# Designing a minibinder against flagellar protein FliT

The target is flagellar protein FliT: MNLVLLMEHSQKYAAQKMEQLLSTMEDAIHESNWYEVKSADKQLLAFYNELQNMPCFSSMKAEQNNLKARYVDLIDLVSQKQAAIKVQMQRHQEDKEGLIAYKKVQQGQSL

The starting minibinder is: NEDEDEDEDEALLNLAWLIIWFYMARKIKAKEAEDEDEEEVKEAEEEAIELIEEFLELIVLRLRLRGRLRRLLRAFERSFEAQ

Computed backbone of the complex, before any changes:
């Protein structure tokens, strides 16, 4: 068995598994499934710790840079979801104020 | 660790915003109690609680993911330097 071919196969497998976990996290964020985001994050760390001990790890700089970039993007997606909730919270408060004012006008109360 | 401090400061600012929002919501609730039936007020409170809980969860989740990113970066740097 050619060692170079074995290392290339292992590198492809590791990259594919990392992409699968990253895609799982991304989809879970879009679905607001925060439990699954945490679960995939834990699985990704566990796999990454195993990968550090594999011979192919030293040749995976591009894949590691991609992982960094993808985590930055995932964090940004979560921030977007948080911002959307903030808008919902502000709208919820404004709707209550408008409804109170409308009801008072409808009842003949001027405030 | 300065990166951790910045993440914690951001989380504290989001918590401060949430506390202010909660205070403002209570002021509206106090006004509403004079004119609203019990069921409508209860439904509005339940919606507000759900939003608060999700907002808090996302504050914690962002901290967790940023901590994960720092851990991955340090492991990468150590591996590269060992080569």

All structures, and all verdicts on whether a substitution helps, hurts or preserves binding, are computed rather than measured.

## 1. F55A+F76L

F55A+F76L, both in helix 2, leaves predicted binding about the same. Ala55 keeps the target's Ile85 but cannot reach Gln82 and Met89 as phenylalanine does, while Leu76 keeps target Gln64 and loses Lys61. The binder's Leu18 now meets Met89, perhaps compensating. Neither ring appears essential, and the starting design remains the running best.

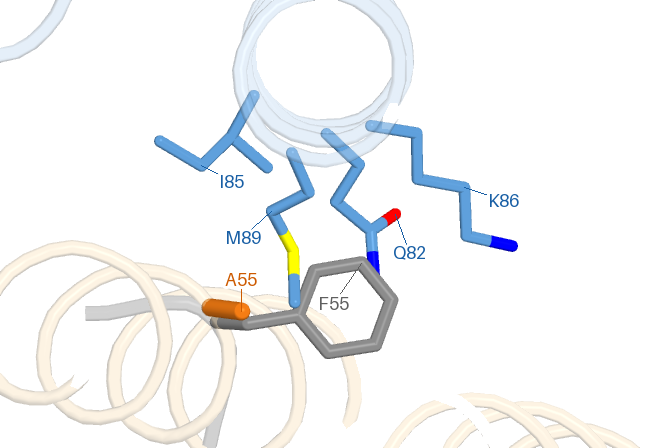
F55A beside target Gln82, Ile85 and Met89, with the old side chain gray, the new one orange and target residues blue. Dashes in these pictures mark polar contacts in a single prediction; the description keeps to bonds found in a majority of the models.

## 2. I28N+K31D

In helix 1, I28N+K31D is predicted to boost binding and becomes the running best. Ile28 lies against the target's Gln93, Lys96 and Glu97, whereas Asn28 meets target Ile100. Asp31 also reaches Ile100, where Lys31 has no lasting partner. Removing a hydrophobic side chain from polar surroundings may help, but the two substitutions' effects cannot be separated.

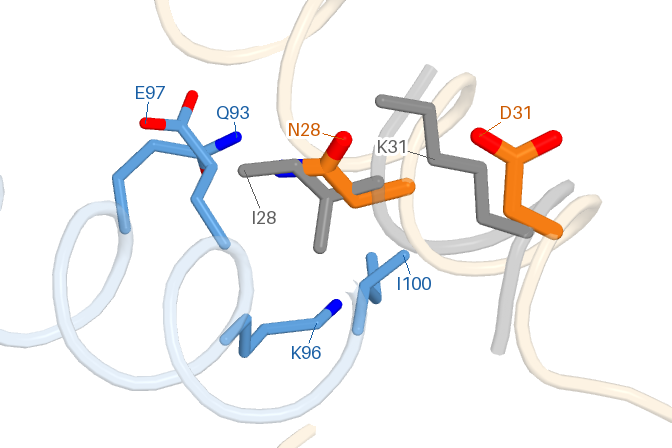
I28N+K31D with target Gln93, Lys96, Glu97 and Ile100.

## 3. N28H+E57M

N28H+E57M, one in each helix, makes a far poorer predicted binder and is set aside. His28 retains target Ile100, adding Glu97 and a hydrogen bond to Gln93. Neutral Met57 stays against target Trp34 but loses the salt bridge to Lys38. Hydrogen bonds from binder Glu54 to Trp34 and binder Arg62 to target Gln82 also disappear. The contacts do not reveal which change is responsible.

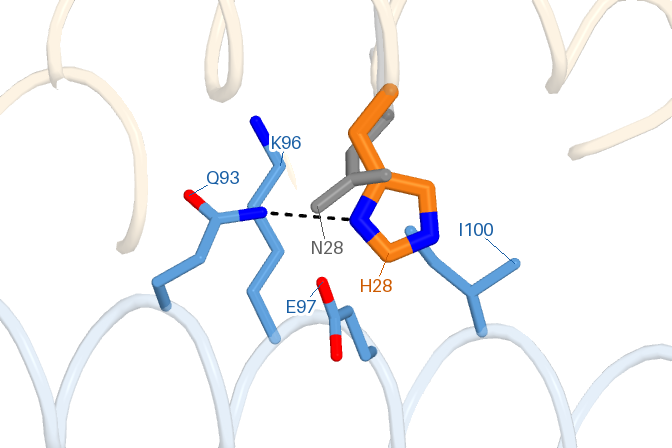
N28H among target Gln93, Glu97 and Ile100.

## 4. E54Q+L58R

The helix 2 pair E54Q+L58R is predicted to diminish binding sharply, and the candidate cannot be placed reliably on FliT. In the running best, Glu54 hydrogen-bonds to target Trp34, and Leu58 nestles among Trp34, Val78, Lys81 and Gln82. A long, positive arginine plausibly fits badly in this partly hydrophobic site beside a lysine, although Gln54 may contribute.

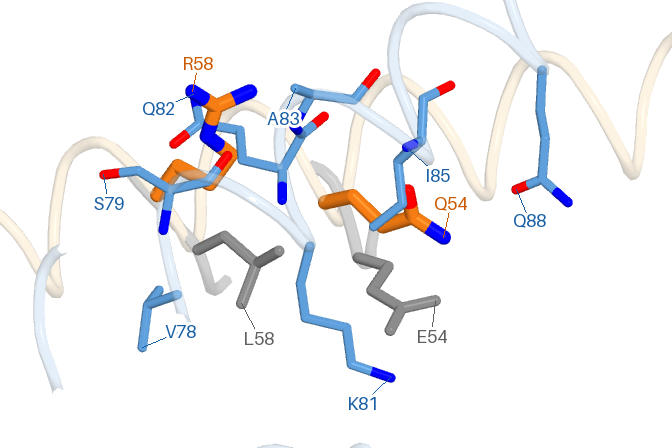
E54Q+L58R laid onto the earlier design's pose, near target Val78, Lys81, Gln82 and Ile85.

## 5. N14D+W17F

Predicted binding holds steady with N14D+W17F in helix 1, so neither is kept. Asp14 turns a glancing contact with target Gln82 into a hydrogen bond. Phe17 covers the same target residues as tryptophan, namely Lys86, Met89 and Gln90, which suggests that the smaller ring suffices.

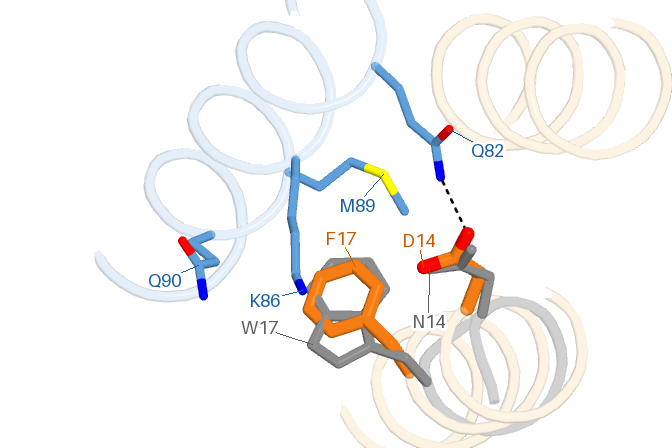
N14D+W17F with target Gln82, Lys86, Met89 and Gln90.

## 6. E36R+F76Y

E36R+F76Y gives a comparable predicted binder, and the running best stands. In the loop between the helices, Arg36 touches target Leu99 but replaces a salt bridge to Lys103 with neighboring positive charges. Tyr76 retains target Lys61 and Gln64, adding Phe57 and a hydrogen bond to the Lys61 backbone. Gains and losses may cancel, or each may matter little.

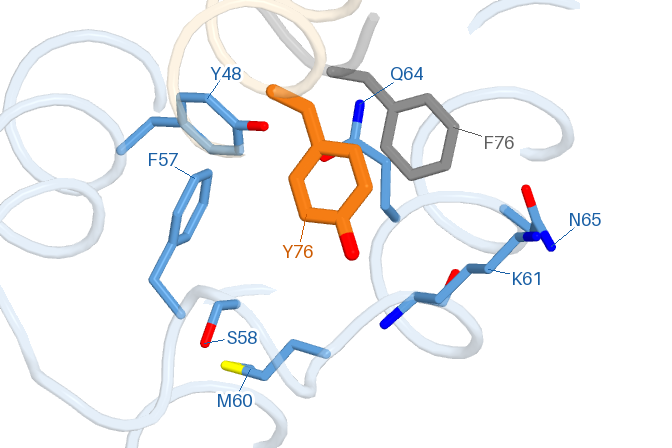
F76Y beside target Phe57, Lys61 and Gln64.

## 7. E47Q+L69F

With E47Q+L69F in helix 2, predicted binding is essentially unchanged and nothing carries forward. Gln47 only grazes target His92, against which glutamate rests. The larger Phe69 extends beyond target Lys68 to Tyr71, Val72 and Ile75, while binder Arg64 loses its hold on target Lys38. Wider hydrophobic coverage brings no net benefit in this combination.

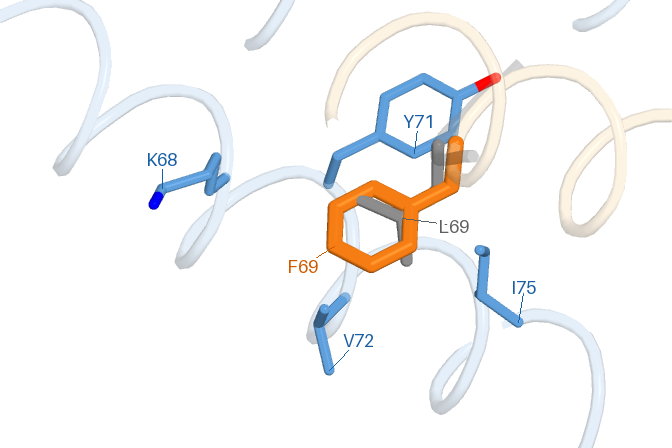
L69F with target Lys68, Tyr71, Val72 and Ile75.

## 8. F55S+L61S

The F55S+L61S candidate is a much poorer predicted binder, with no dependable model of its complex. In the running best, Phe55 covers target Gln82, Ile85 and Met89, and Leu61, further along helix 2, meets target Trp34, Val37 and Val78. Small, polar serine replaces neither surface. Since candidate 1 tolerates alanine at 55, losing Leu61 is the likelier cause.

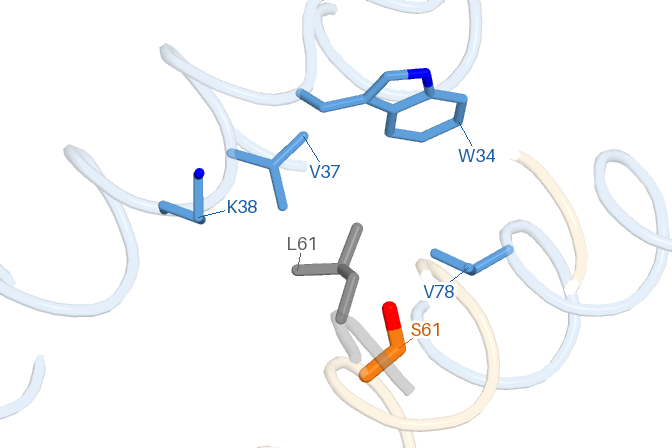
L61S laid onto the earlier design's pose, beside target Trp34, Val37 and Val78.

## 9. E57Q+L65I+A75V+F76L

Together, the helix 2 substitutions E57Q+L65I+A75V+F76L are predicted to diminish binding greatly. Gln57 loses the salt bridge to target Lys38. Ile65 keeps target Ile75 but trades Asp41 for Tyr71 and Leu74. Val75 settles more closely against target Tyr48 and Gln52, and Leu76 releases target Lys61.

As in candidate 3, the binder's Glu54 and Arg62 lose hydrogen bonds. Isoleucine and valine branch next to the backbone and might disturb how the helix sits, but no single substitution can be blamed.

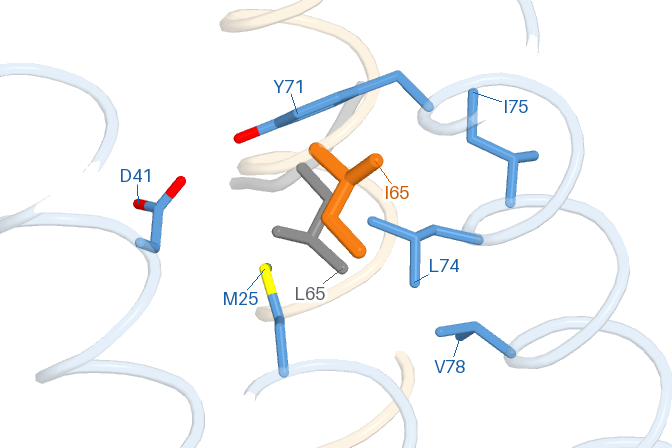
L65I among target Asp41, Tyr71, Leu74 and Ile75.

## 10. R62V+F80H

R62V+F80H, in helix 2, has little effect on predicted binding and is not retained. Val62 still touches target Val78 but cannot make arginine's hydrogen bonds to Ser79 and Gln82. His80 leaves target Lys61 and merely brushes Ser58. Those hydrogen bonds and the phenyl ring therefore seem dispensable.

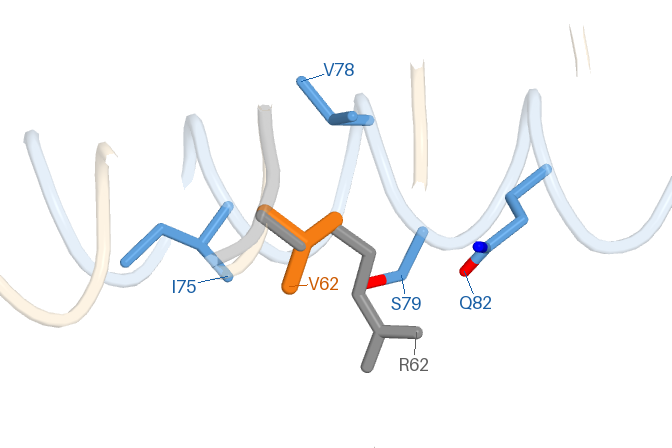
R62V with target Val78, Ser79 and Gln82.

## 11. L58E+R68K

A far poorer predicted binder results from L58E+R68K, and its position on FliT is uncertain. Glutamate puts a charge where Leu58 meets target Trp34 and Val78. Lysine keeps the charge of Arg68 but may not reproduce its salt bridge to target Asp41 or its fit against Leu45 and Tyr71. Taken with candidate 4, this suggests that position 58 dislikes either charge, though neither is tested alone.

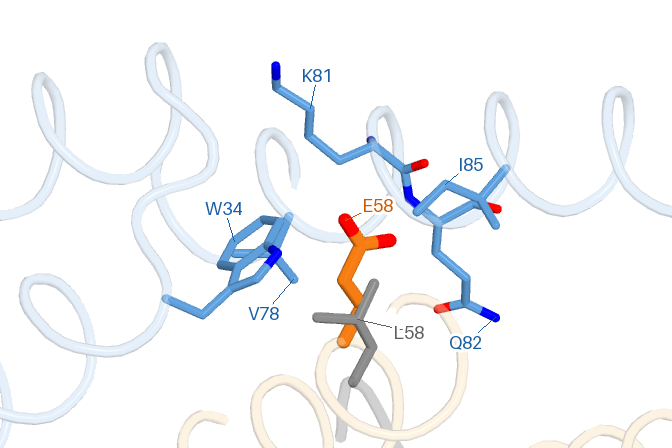
L58E among target Trp34, Val78, Lys81 and Gln82.

## 12. R62I+F80D

R62I+F80D is predicted to preserve binding without displacing the running best. Ile62 rests against target Val78 and Gln82 without arginine's hydrogen bonds, and Asp80 replaces the ring's contact with target Lys61 by a salt bridge. Both binder positions again appear to accept quite different chemistry.

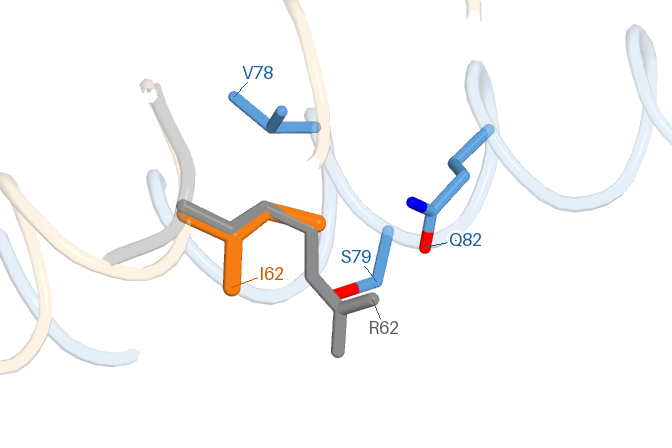
R62I beside target Val78, Ser79 and Gln82.

## 13. D35L+L51M

D35L+L51M yields a better predicted binder, which becomes the running best. At the end of helix 1, Asp35 only skims target Lys103 and Gln107, whereas Leu35 lies against Ile100, Lys103 and Lys104. In helix 2, flexible Met51 keeps target Gln88 and Met89 and adds His92. Binder Glu40 also gains a salt bridge to Lys103.

Leucine may suit this patch because lysine's long carbon chain offers hydrophobic surface, although either substitution could account for the gain.

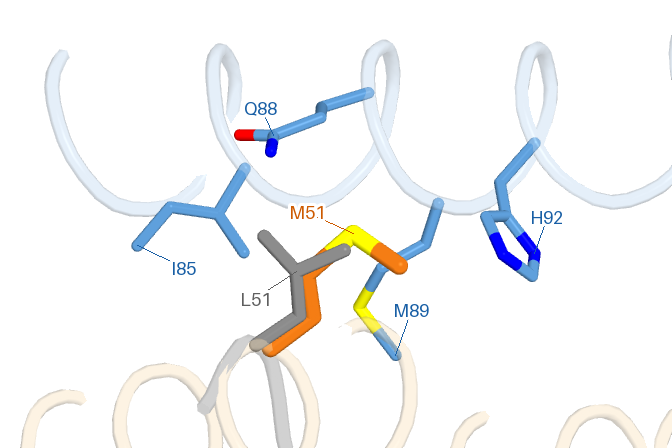
L51M with target Gln88, Met89 and His92.

## 14. L18I+E32W+L61T+A75H

Spanning both helices, L18I+E32W+L61T+A75H is predicted to diminish binding severely, leaving no trustworthy arrangement of the complex. Leu18 and Ala75 make only marginal contact in the running best. Bulky tryptophan removes the charge that pairs Glu32 with target Lys96, and threonine replaces Leu61 at the target's hydrophobic Trp34, Val37 and Val78. That last change echoes candidate 8, making it a reasonable suspect.

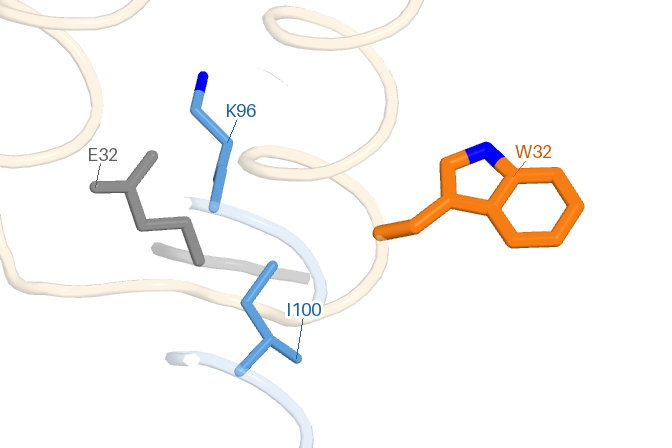
E32W laid onto the earlier design's pose, near target Lys96 and Ile100.

## 15. E47W+F55Y

E47W+F55Y roughly matches the running best in predicted binding and is not adopted. Trp47 adds target Met89 to the existing His92 contact. Tyr55 keeps phenylalanine's partners and hydrogen-bonds to target Gln82. Meanwhile, the binder's Trp21, Asn28 and Leu35 lose some packing, possibly offsetting these gains.

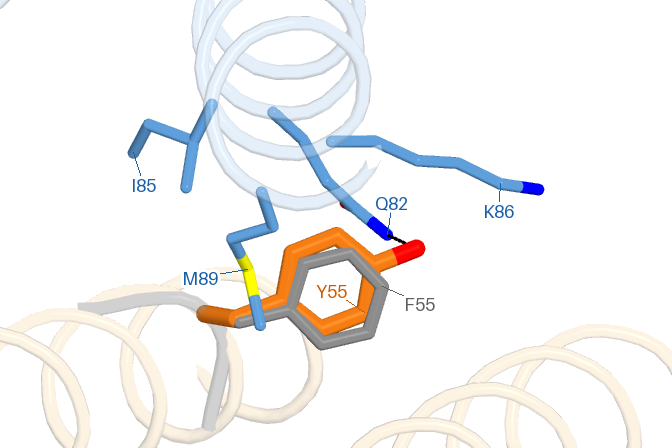
F55Y among target Gln82, Ile85, Lys86 and Met89.

## 16. E36H+E57P+L65A+F80L

The candidate carrying E36H+E57P+L65A+F80L is a much poorer predicted binder, and its contacts cannot be assigned reliably. It removes the charges that pair Glu36 and Glu57 with target Lys103 and Lys38, shortens Leu65 beside target Asp41 and Ile75, and replaces the ring beside target Lys61. Proline lacks a backbone hydrogen-bond donor and may also distort helix 2.

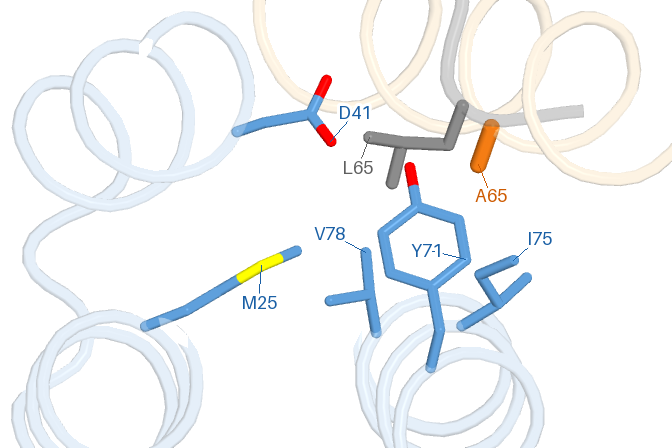
L65A with target Asp41, Tyr71 and Ile75.

## 17. E36G+L65R

E36G+L65R is predicted to diminish binding steeply, and no convincing bound position emerges. Glycine removes the loop side chain that pairs with target Lys103, but candidate 6 tolerates losing that salt bridge. Suspicion therefore falls on Arg65, which may be too long and polar for leucine's place against target Ile75, despite the nearby Asp41.

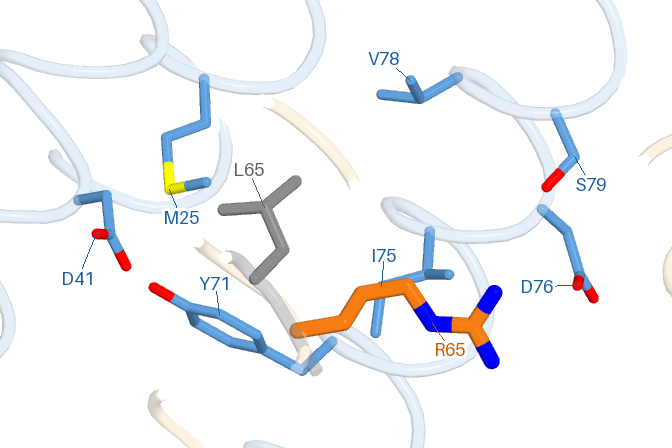
L65R laid onto the earlier design's pose, among target Asp41, Tyr71 and Ile75.

## 18. E32L+L58I+R62K+A82I

E32L+L58I+R62K+A82I is predicted to boost binding, and all four enter the running best. Leu32 exchanges a salt bridge with target Lys96 for hydrophobic contact with Ile100. Ile58 holds target Trp34 and Gln82 but releases Lys81 and Ile85. Lys62 preserves arginine's contacts, and Ile82, in the binder's tail, finds no consistent partner.

Elsewhere, binder Asn14 and Asn28 gain hydrogen bonds to target Lys86 and the Gln93 backbone, and binder Asp37 pairs with target Lys103 as Leu35 and Glu36 stop packing there. Covering Ile100 is a plausible benefit, but it is not isolated.

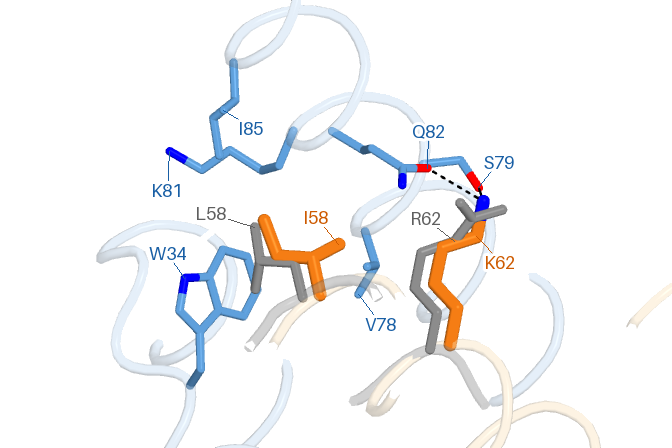
L58I+R62K with target Trp34, Val78, Ser79 and Gln82.

## 19. E57A+L72I

Predicted binding stays about level with E57A+L72I in helix 2, so the running best stands. Ala57 gives up target Trp34 and the Lys38 salt bridge, while Ile72 keeps target Leu67 and Tyr71 but loses Tyr48. Losing that salt bridge is thus unlikely, by itself, to explain candidates 3, 9 and 16.

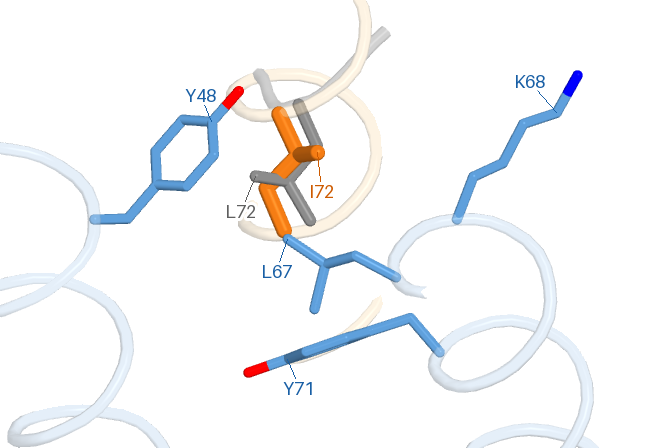
L72I beside target Tyr48, Leu67 and Tyr71.

## The resulting design

Candidate 18 is the best overall and a far better predicted binder than the starting design. It carries I28N+K31D+E32L+D35L+L51M+L58I+R62K+A82I.

Its sequence is: NEDEDEDEDEALLNLAWLIIWFYMARKNKADLAELEDEEEVKEAEEEAIEMIEEFLEIIVLKLRLRGRLRRLLRAFERSFEIQ

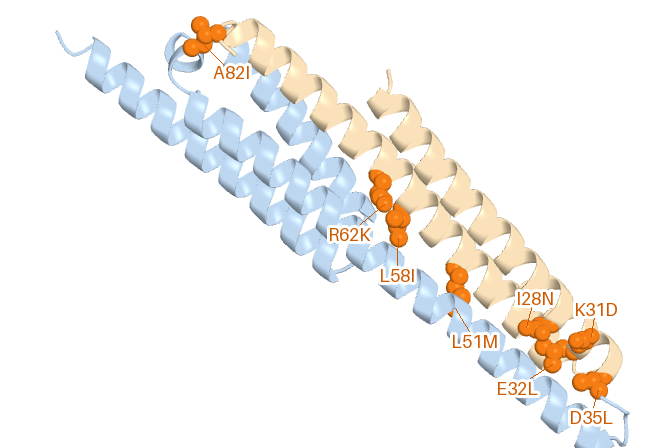
The whole final complex, with the target pale blue, the binder pale orange and side chains that differ from the start as orange spheres.

## What FliT wants from a binder

The predictions favor medium-sized hydrophobic side chains in the middle of helix 2: leucine or isoleucine at 58, and leucine at 61 and 65, facing the target's Trp34, Val37 and Ile75. The binder's Arg68 pairs with target Asp41, and its Leu69 and Leu72 continue the hydrophobic stripe. Because every candidate combines substitutions, the preferences of individual positions remain inferences.

Along helix 1, an aromatic residue at 17 and the unvaried Trp21 cover target Met89. Each predicted improvement also adds contact with target Ile100, and the favored combination there is Asn28, Asp31, Leu32 and Leu35. The binder's Met51 meets target Met89 and His92, while its acidic residues at 37, 40 and 47 complement target Lys103 and Lys96.

Binder positions 55, 62, 76 and 80 accept varied side chains, and added hydrogen bonds or larger rings do not reliably boost predicted binding. The predictions argue against charge at 58, small polar residues at 61, replacing leucine at 65 and, more tentatively, proline within helix 2.